# Fitting an antibody to a GNAT family N-acetyltransferase

The antibody Fv studied here covers a varied surface of a GNAT family N-acetyltransferase: strands bearing aromatic and charged side chains, neighbouring helices, and a loop rich in prolines and aromatic rings. All structures and binding changes below are computational predictions, not experimental observations.

Target: MPTTSLPAFRTATAADIPAIVTLVESAYRGDSGRLGWTTESDLLDGRRTDAEGVAALLDQADSVILLAERDGELLACCHVERQQEAGYFGMFAVNPLLQNGGIGKALLAEAERYAREQWQCLAMRMTVIEQRAELIEWYERRGYQRTGEYRPFPYGDERFGIPRRDDLRFEWMVKTLGCVA

Starting antibody: VH: QVQLVESGGGVVRPGRSLRLSCAASGFTFSKYAMNWVRQAPGKGLEWVAYIMQDGSEKYYRDSVKGRFTISRDDSKNTLYLQMNSLRTEDTAVYYCARAEIDVRGFDYYLEYIDVWGLGTTVTVSS VL: DIVMTQSPLSLSVTPGEPASISCRSSQSSLESAASRNVDWYLQKPGHSPQLLIYLVSKRFSGVPDRFSGSGSGTEYTLKISRVEAEDVGVYYCMQDNMGLFTFGQGTKLEIK

Here is the predicted structure of the unmutated complex.
């Protein structure tokens, strides 16, 4: 019986953009997104991302997209960028059918390592729509803390989706990254 | 061409009111948060007020809270500043300013002012 | 309350030589979970302000590459690698504090 290979991590290039868009849309929107716990389908309609948006992230200095792959298949992705002394973690997507297999945890840990080692970041930050209780709890289990600092949801800007509610907002979460000698 | 043109400035006595207007053109006005920024004679820039794209959030500097009201009418592509109980300290050129956003990872945004109007002068004197 | 302190407040430069303007925030970028944004504006004599640099280091569209921004924590810098006559005016830094904007006091740049 063949053993399942371990996922491998790498940074994305422009050639990966179509697969990234497909993965992010499947994890956040639509019927396939409803199969996973990271979905925003109950909160937002419309597209979550597009090729131009992904390309813009790749074209910026100190900005990468990390990919988790196994046997040539893209399993998960995230965006990591340096924001001064802290890293930012976003666009976190795991294949909806694989979200219970620890791939998300491994990718977040790789992102933290990347920011700490490549940019000497002292912390990792993200925003979460505060209604995404399961995602918030998942980050808390990874050592992230809710800050009580908020930014309004930008109603009328479809780049963030088409809201189903009028009480959405982003909350910042943060984790101190350890200094390893 | 993106353009912001203010009007409604003038000379008034302390305690009076003025309403400033800012006509927007060359872009979809309803997609942008808007600001008022002022500059007293010979002084630096001072932010005054902010309004979100849909008008749901409004912010003011402390010195104008309760006296000034920012508003917008998207059907007329116009930003307003109602200034009540004017004081001599409010004497300035008032700029209309557009906030653009930088979308980060599709999860949040940062704001910056990318377009400024021509300015309109308000003088409050006895 | 964030205070942005610029130095120098006035600067006289020979054309073709570099210039550097500093801006210090009273609050470090690590004192809040939110990312803190620092932008740079130029107000030419008799004109409205114009954006030069946003998000600490990004040049706005149409801004020459002789302008650059850097910084982190409390300290931010605008550099002009070779000053030209058209660069005359007053330079302002600005920090976004979650929808509340704070300007520095300005740095006047003149040609010597």

Numbering runs sequentially along each chain. Antibody residues are marked heavy-chain or light-chain; unmarked residues belong to the target. Each round is compared with the baseline, the best design so far, and replacements carry forward only where stated.

## The proline loop and its neighbours

What happens with heavy-chain Y109N and light-chain L30I? The tyrosine, in CDR-H3, lies against Arg151, Pro154 and Phe160 and hydrogen-bonds to the Pro152 backbone; the leucine touches Glu85. The variant is predicted to bind much worse. Its pose is too uncertain to assign contacts, though losing the ring is a plausible cause.

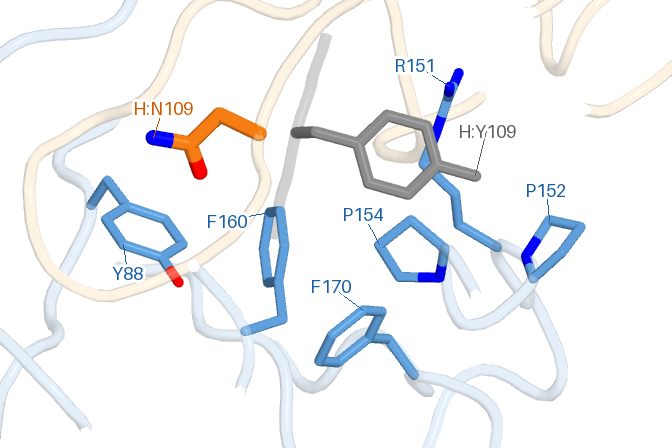
Heavy-chain Y109N is overlaid on the baseline pose near Arg151, Pro154 and Phe160, with the old side chain gray, the new orange and the target blue. Each close-up shows one of several predicted models, with close polar atoms joined by dashes; the text goes by what most predictions agree on, which may be fewer bonds.

How do heavy-chain D54N and light-chain G99Y fare? The original residues only graze Tyr155 and Arg151, respectively. This pair outperforms in silico and becomes the baseline. The asparagine remains peripheral, while the tyrosine hydrogen-bonds to Arg151 and rests on Pro152. Filling that space probably outweighs the loss of a salt bridge between light-chain Asp96 and Arg151.

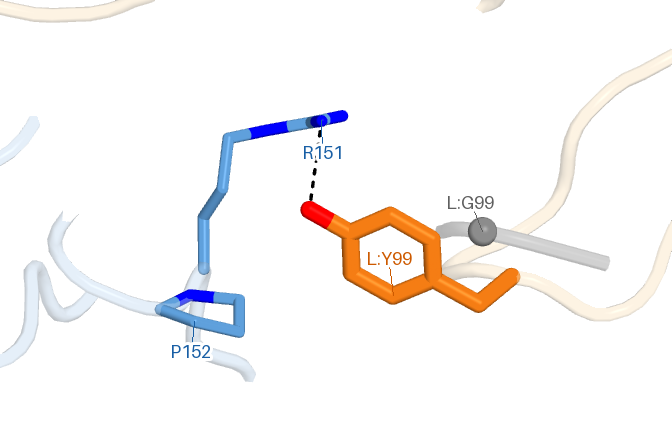
Light-chain G99Y is shown beside Arg151 and Pro152.

What about heavy-chain N54Q and Y109R? The asparagine skims Tyr155, and the tyrosine spans Arg151, Pro154 and Phe160. The modelled interaction gets weaker. Glutamine reaches Gly156, but arginine gives up the ring's contacts and brings positive charge near Arg151, suggesting repulsion.

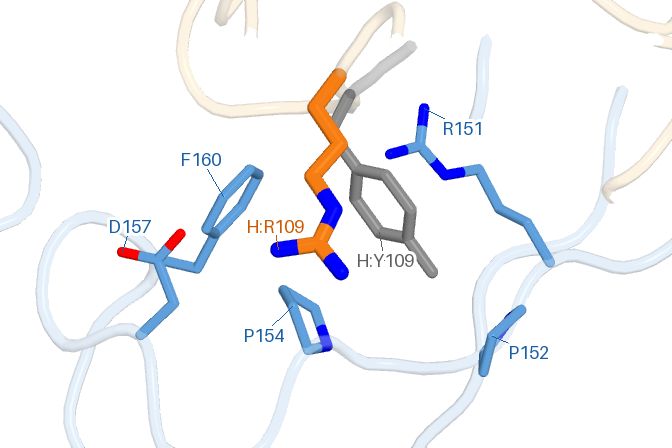
Heavy-chain Y109R is shown with Arg151, Pro154 and Phe160.

## Around the aromatic residues of CDR-H3

What follows from heavy-chain F106T and Y109M? The phenylalanine contacts Arg48, Thr49 and Gly53, while the tyrosine lies along the proline loop. The pair is expected to reduce affinity. Threonine hydrogen-bonds to Arg48, and methionine touches Pro154, Phe160 and Phe170. The tyrosine's hydrogen bonds to Arg151 and Pro152 disappear, however, and losing either ring could contribute.

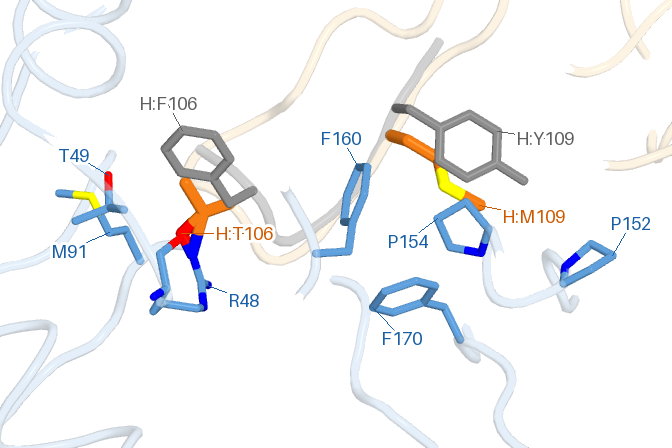
Heavy-chain F106T and Y109M appear with Arg48, Thr49, Pro154 and Phe160.

How does the design respond to heavy-chain Y108T and light-chain S32E? The tyrosine hydrogen-bonds to Glu81 and Gln83 and leans on Tyr88. The serine bonds to Glu149 and, through its backbone, Arg125. This variant underperforms severely in silico. Threonine retains only the Tyr88 contact, and glutamate scarcely reaches either of the serine's partners. Threonine may be too short, while glutamate may be repelled by Glu149.

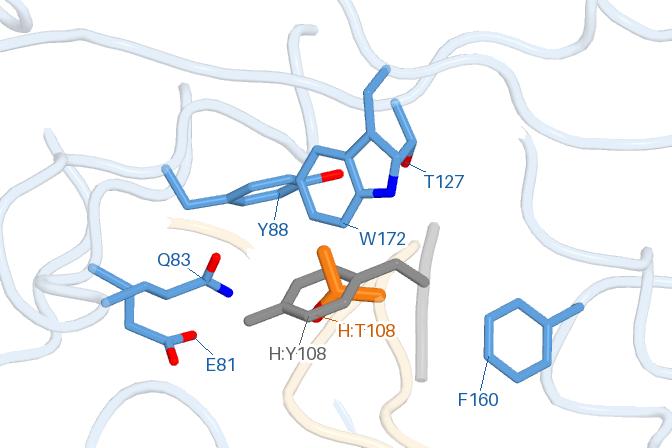
Heavy-chain Y108T is shown among Glu81, Gln83, Tyr88 and Trp172.

## The rim from Glu149 to Phe160

What do heavy-chain Q53L and I101M change? The glutamine brushes Pro154 and Tyr155, the isoleucine Asp157 and Arg159. The replacements are expected to enhance affinity, and both are kept. Leucine settles along Pro154 through Asp157, methionine meets Pro154, and heavy-chain Asn54 gains a hydrogen bond to the Tyr155 backbone. Closer nonpolar contact with this loop is the likely benefit.

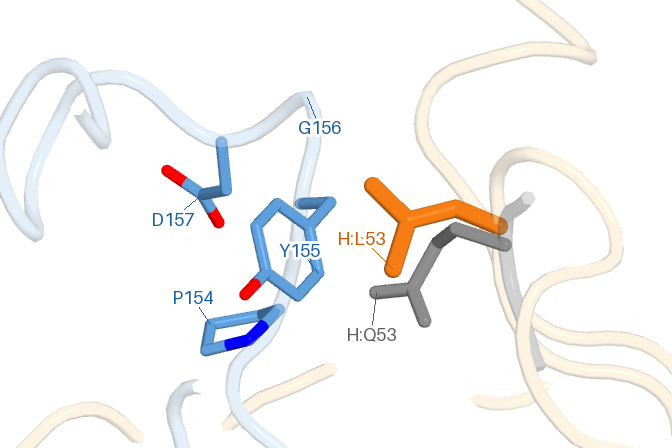
Heavy-chain Q53L appears beside Pro154, Tyr155, Gly156 and Asp157.

Where do heavy-chain L110Q and light-chain M98L lead? The original leucine has no consistent target contact, and the methionine touches Tyr150. The variant is predicted to bind better and becomes the baseline. Glutamine only grazes Gln83 and Arg151, and the new leucine Glu149, so direct contacts explain little. The benefit may be indirect, since heavy-chain Arg104 gains contacts with Ala56 and Leu57.

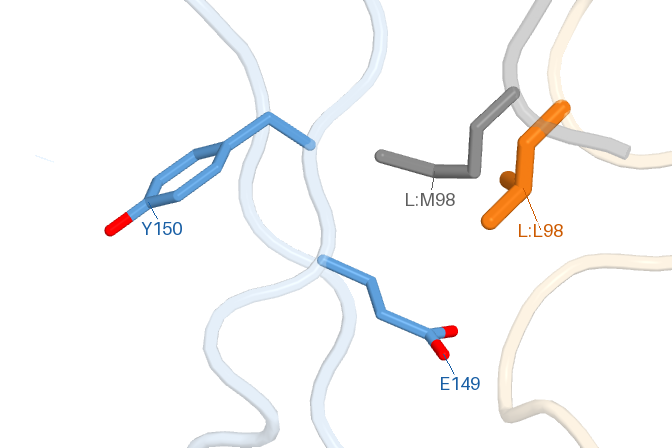
Light-chain M98L is shown with Glu149 and Tyr150.

What comes of heavy-chain Q110D and light-chain A34G? The glutamine sits loosely by Gln83 and Arg151; the alanine touches Trp172 and bonds through its backbone to Glu149. Predicted binding is about the same, so the baseline stands. Aspartate merely brushes Arg151, and glycine Glu149. New contacts from heavy-chain Gly105 and Phe106 may offset the losses.

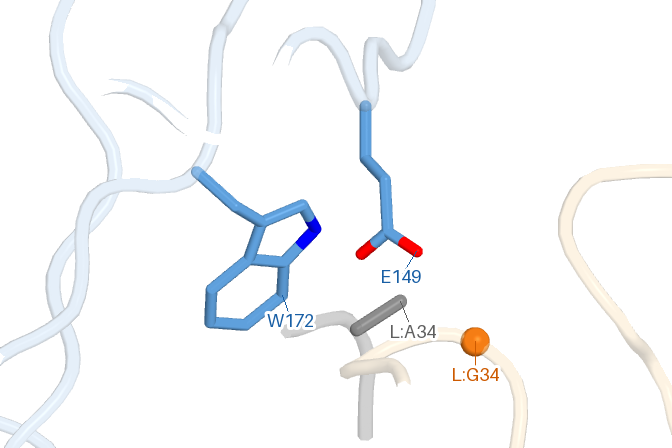
Light-chain A34G appears near Glu149 and Trp172.

What if heavy-chain D102T accompanies light-chain S32E? The aspartate has no stable target partner, whereas the serine bonds to Arg125 and Glu149. The modelled interaction weakens. Neither new residue holds a target contact. Glutamate has now lost the serine's bonds in both pairings, suggesting that this site suits a small, neutral side chain.

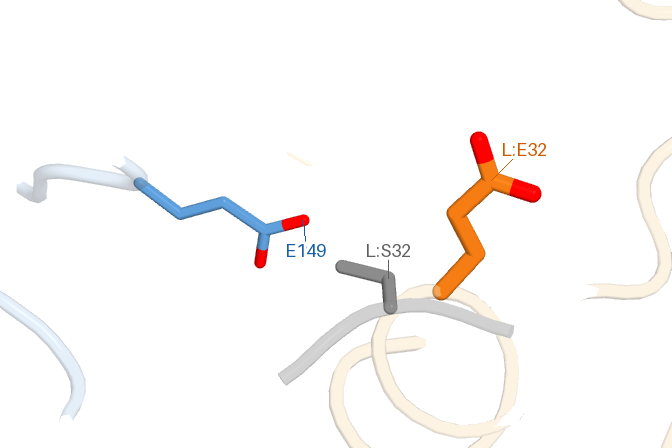
Light-chain S32E is shown with Glu149.

## The surfaces under CDR-H2 and CDR-H3

How do heavy-chain M52R and Y109M compare with the baseline? The original methionine covers Pro152 and Pro154, on the loop that the tyrosine also grips. A large reduction in affinity is expected. Arginine keeps only Pro152, and the new methionine hardly reaches Arg151. Loosening two holds on one loop probably compounds the cost.

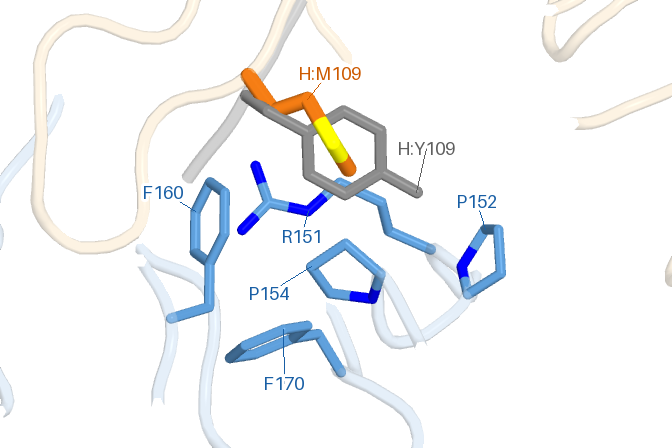
Heavy-chain Y109M appears with Arg151, Pro152, Pro154 and Phe160.

What is the effect of heavy-chain E57Y and Y108L? The glutamate touches Pro152; the original tyrosine contacts Tyr88 and Trp172 and hydrogen-bonds to Gln83. The variant roughly matches the baseline in silico and is not kept. The new tyrosine still meets Pro152, and leucine retains both aromatic partners without the Gln83 bond. Nonpolar bulk, which threonine largely lacked, may matter more here than hydrogen bonding.

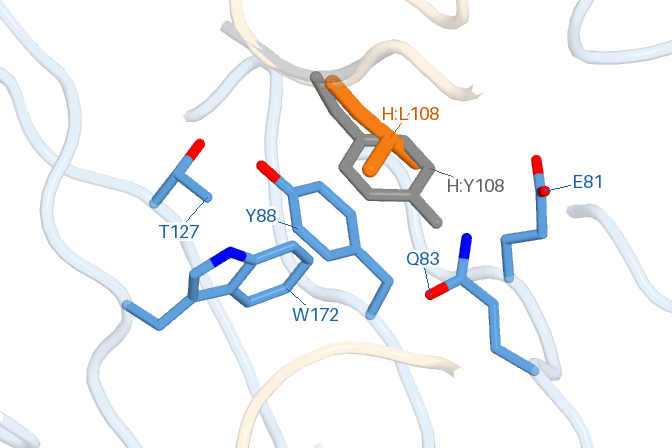
Heavy-chain Y108L is shown with Gln83, Tyr88 and Trp172.

And heavy-chain E57I with V103F? The glutamate rests on Pro152, the valine on Arg159 and Phe160. This design is predicted to bind worse. Both replacements keep those partners, but heavy-chain Arg104 loses Ala56, Leu57 and Ser63. The larger phenylalanine may displace its neighbour.

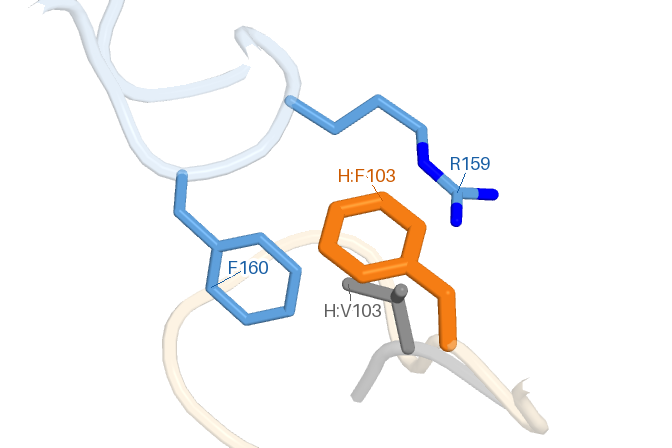
Heavy-chain V103F appears beside Arg159 and Phe160.

What results from heavy-chain M52G and G105R? The methionine lies over Pro152 and Pro154, while the original glycine just reaches Leu57. The combination underperforms in silico. Arginine gains contacts with Leu57, His79, Tyr88 and Gly90, but the new glycine leaves the prolines, and heavy-chain Leu53 loses Gly156 and Asp157. The losses along the loop seem to outweigh the gains.

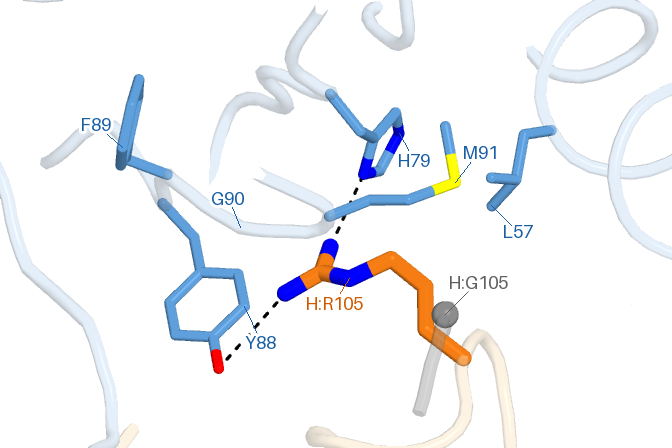
Heavy-chain G105R is shown among Leu57, His79, Tyr88 and Gly90.

How do heavy-chain M52Y and light-chain R36V perform? The methionine contacts both prolines, and the arginine's backbone hydrogen-bonds to Gln84. The modelled interaction gets weaker. Both new residues preserve these contacts, yet heavy-chain Leu53 and Asn54 lose contacts along Tyr155 through Asp157. A rigid ring may fit less easily here than flexible methionine, although the light-chain replacement could also contribute.

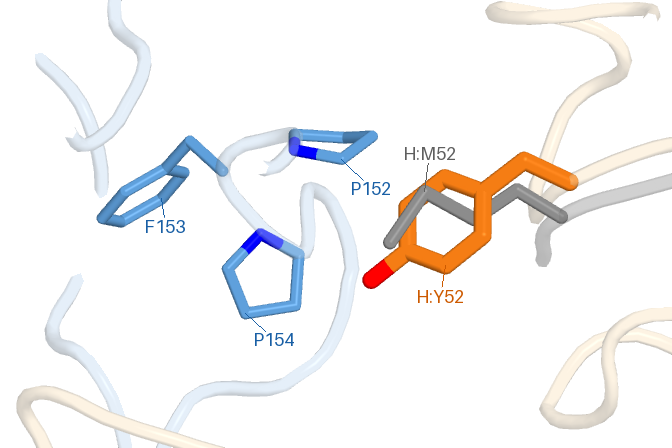
Heavy-chain M52Y appears with Pro152, Phe153 and Pro154.

## The whole interface

The best design comes from round seven and is predicted to bind much better than the start. It carries heavy-chain Q53L, D54N, I101M and L110Q, plus light-chain M98L and G99Y.

Final antibody: VH: QVQLVESGGGVVRPGRSLRLSCAASGFTFSKYAMNWVRQAPGKGLEWVAYIMLNGSEKYYRDSVKGRFTISRDDSKNTLYLQMNSLRTEDTAVYYCARAEMDVRGFDYYQEYIDVWGLGTTVTVSS VL: DIVMTQSPLSLSVTPGEPASISCRSSQSSLESAASRNVDWYLQKPGHSPQLLIYLVSKRFSGVPDRFSGSGSGTEYTLKISRVEAEDVGVYYCMQDNLYLFTFGQGTKLEIK

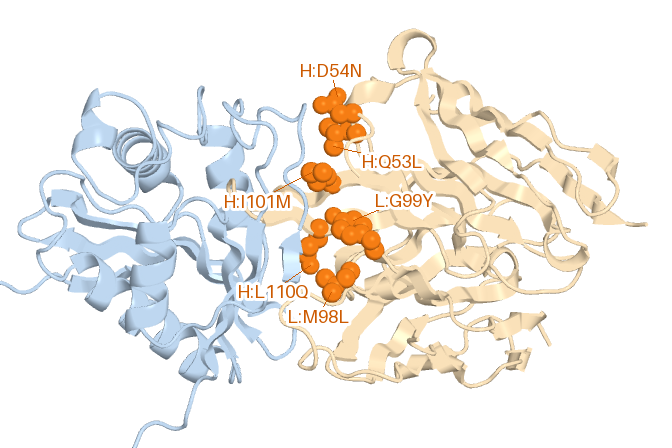
The final complex shows the target in pale blue, the antibody in pale orange and the replaced side chains as orange spheres.

Because replacements came in pairs, individual preferences remain inferences. The predictions favor close coverage of Arg151 through Phe160, using tyrosines at heavy-chain 109 and light-chain 99 and nonpolar, nonaromatic side chains at heavy-chain 52, 53, 101 and 103. On the strands, they favor a bulky residue at heavy-chain 108 against Tyr88 and Trp172, a small hydrogen-bonding residue at light-chain 32, and an undisturbed heavy-chain Arg104 beside Glu81. They discourage placing like charges near Arg151 or Glu149, removing the ring at heavy-chain 109, and adding bulk that costs neighbouring residues their contacts.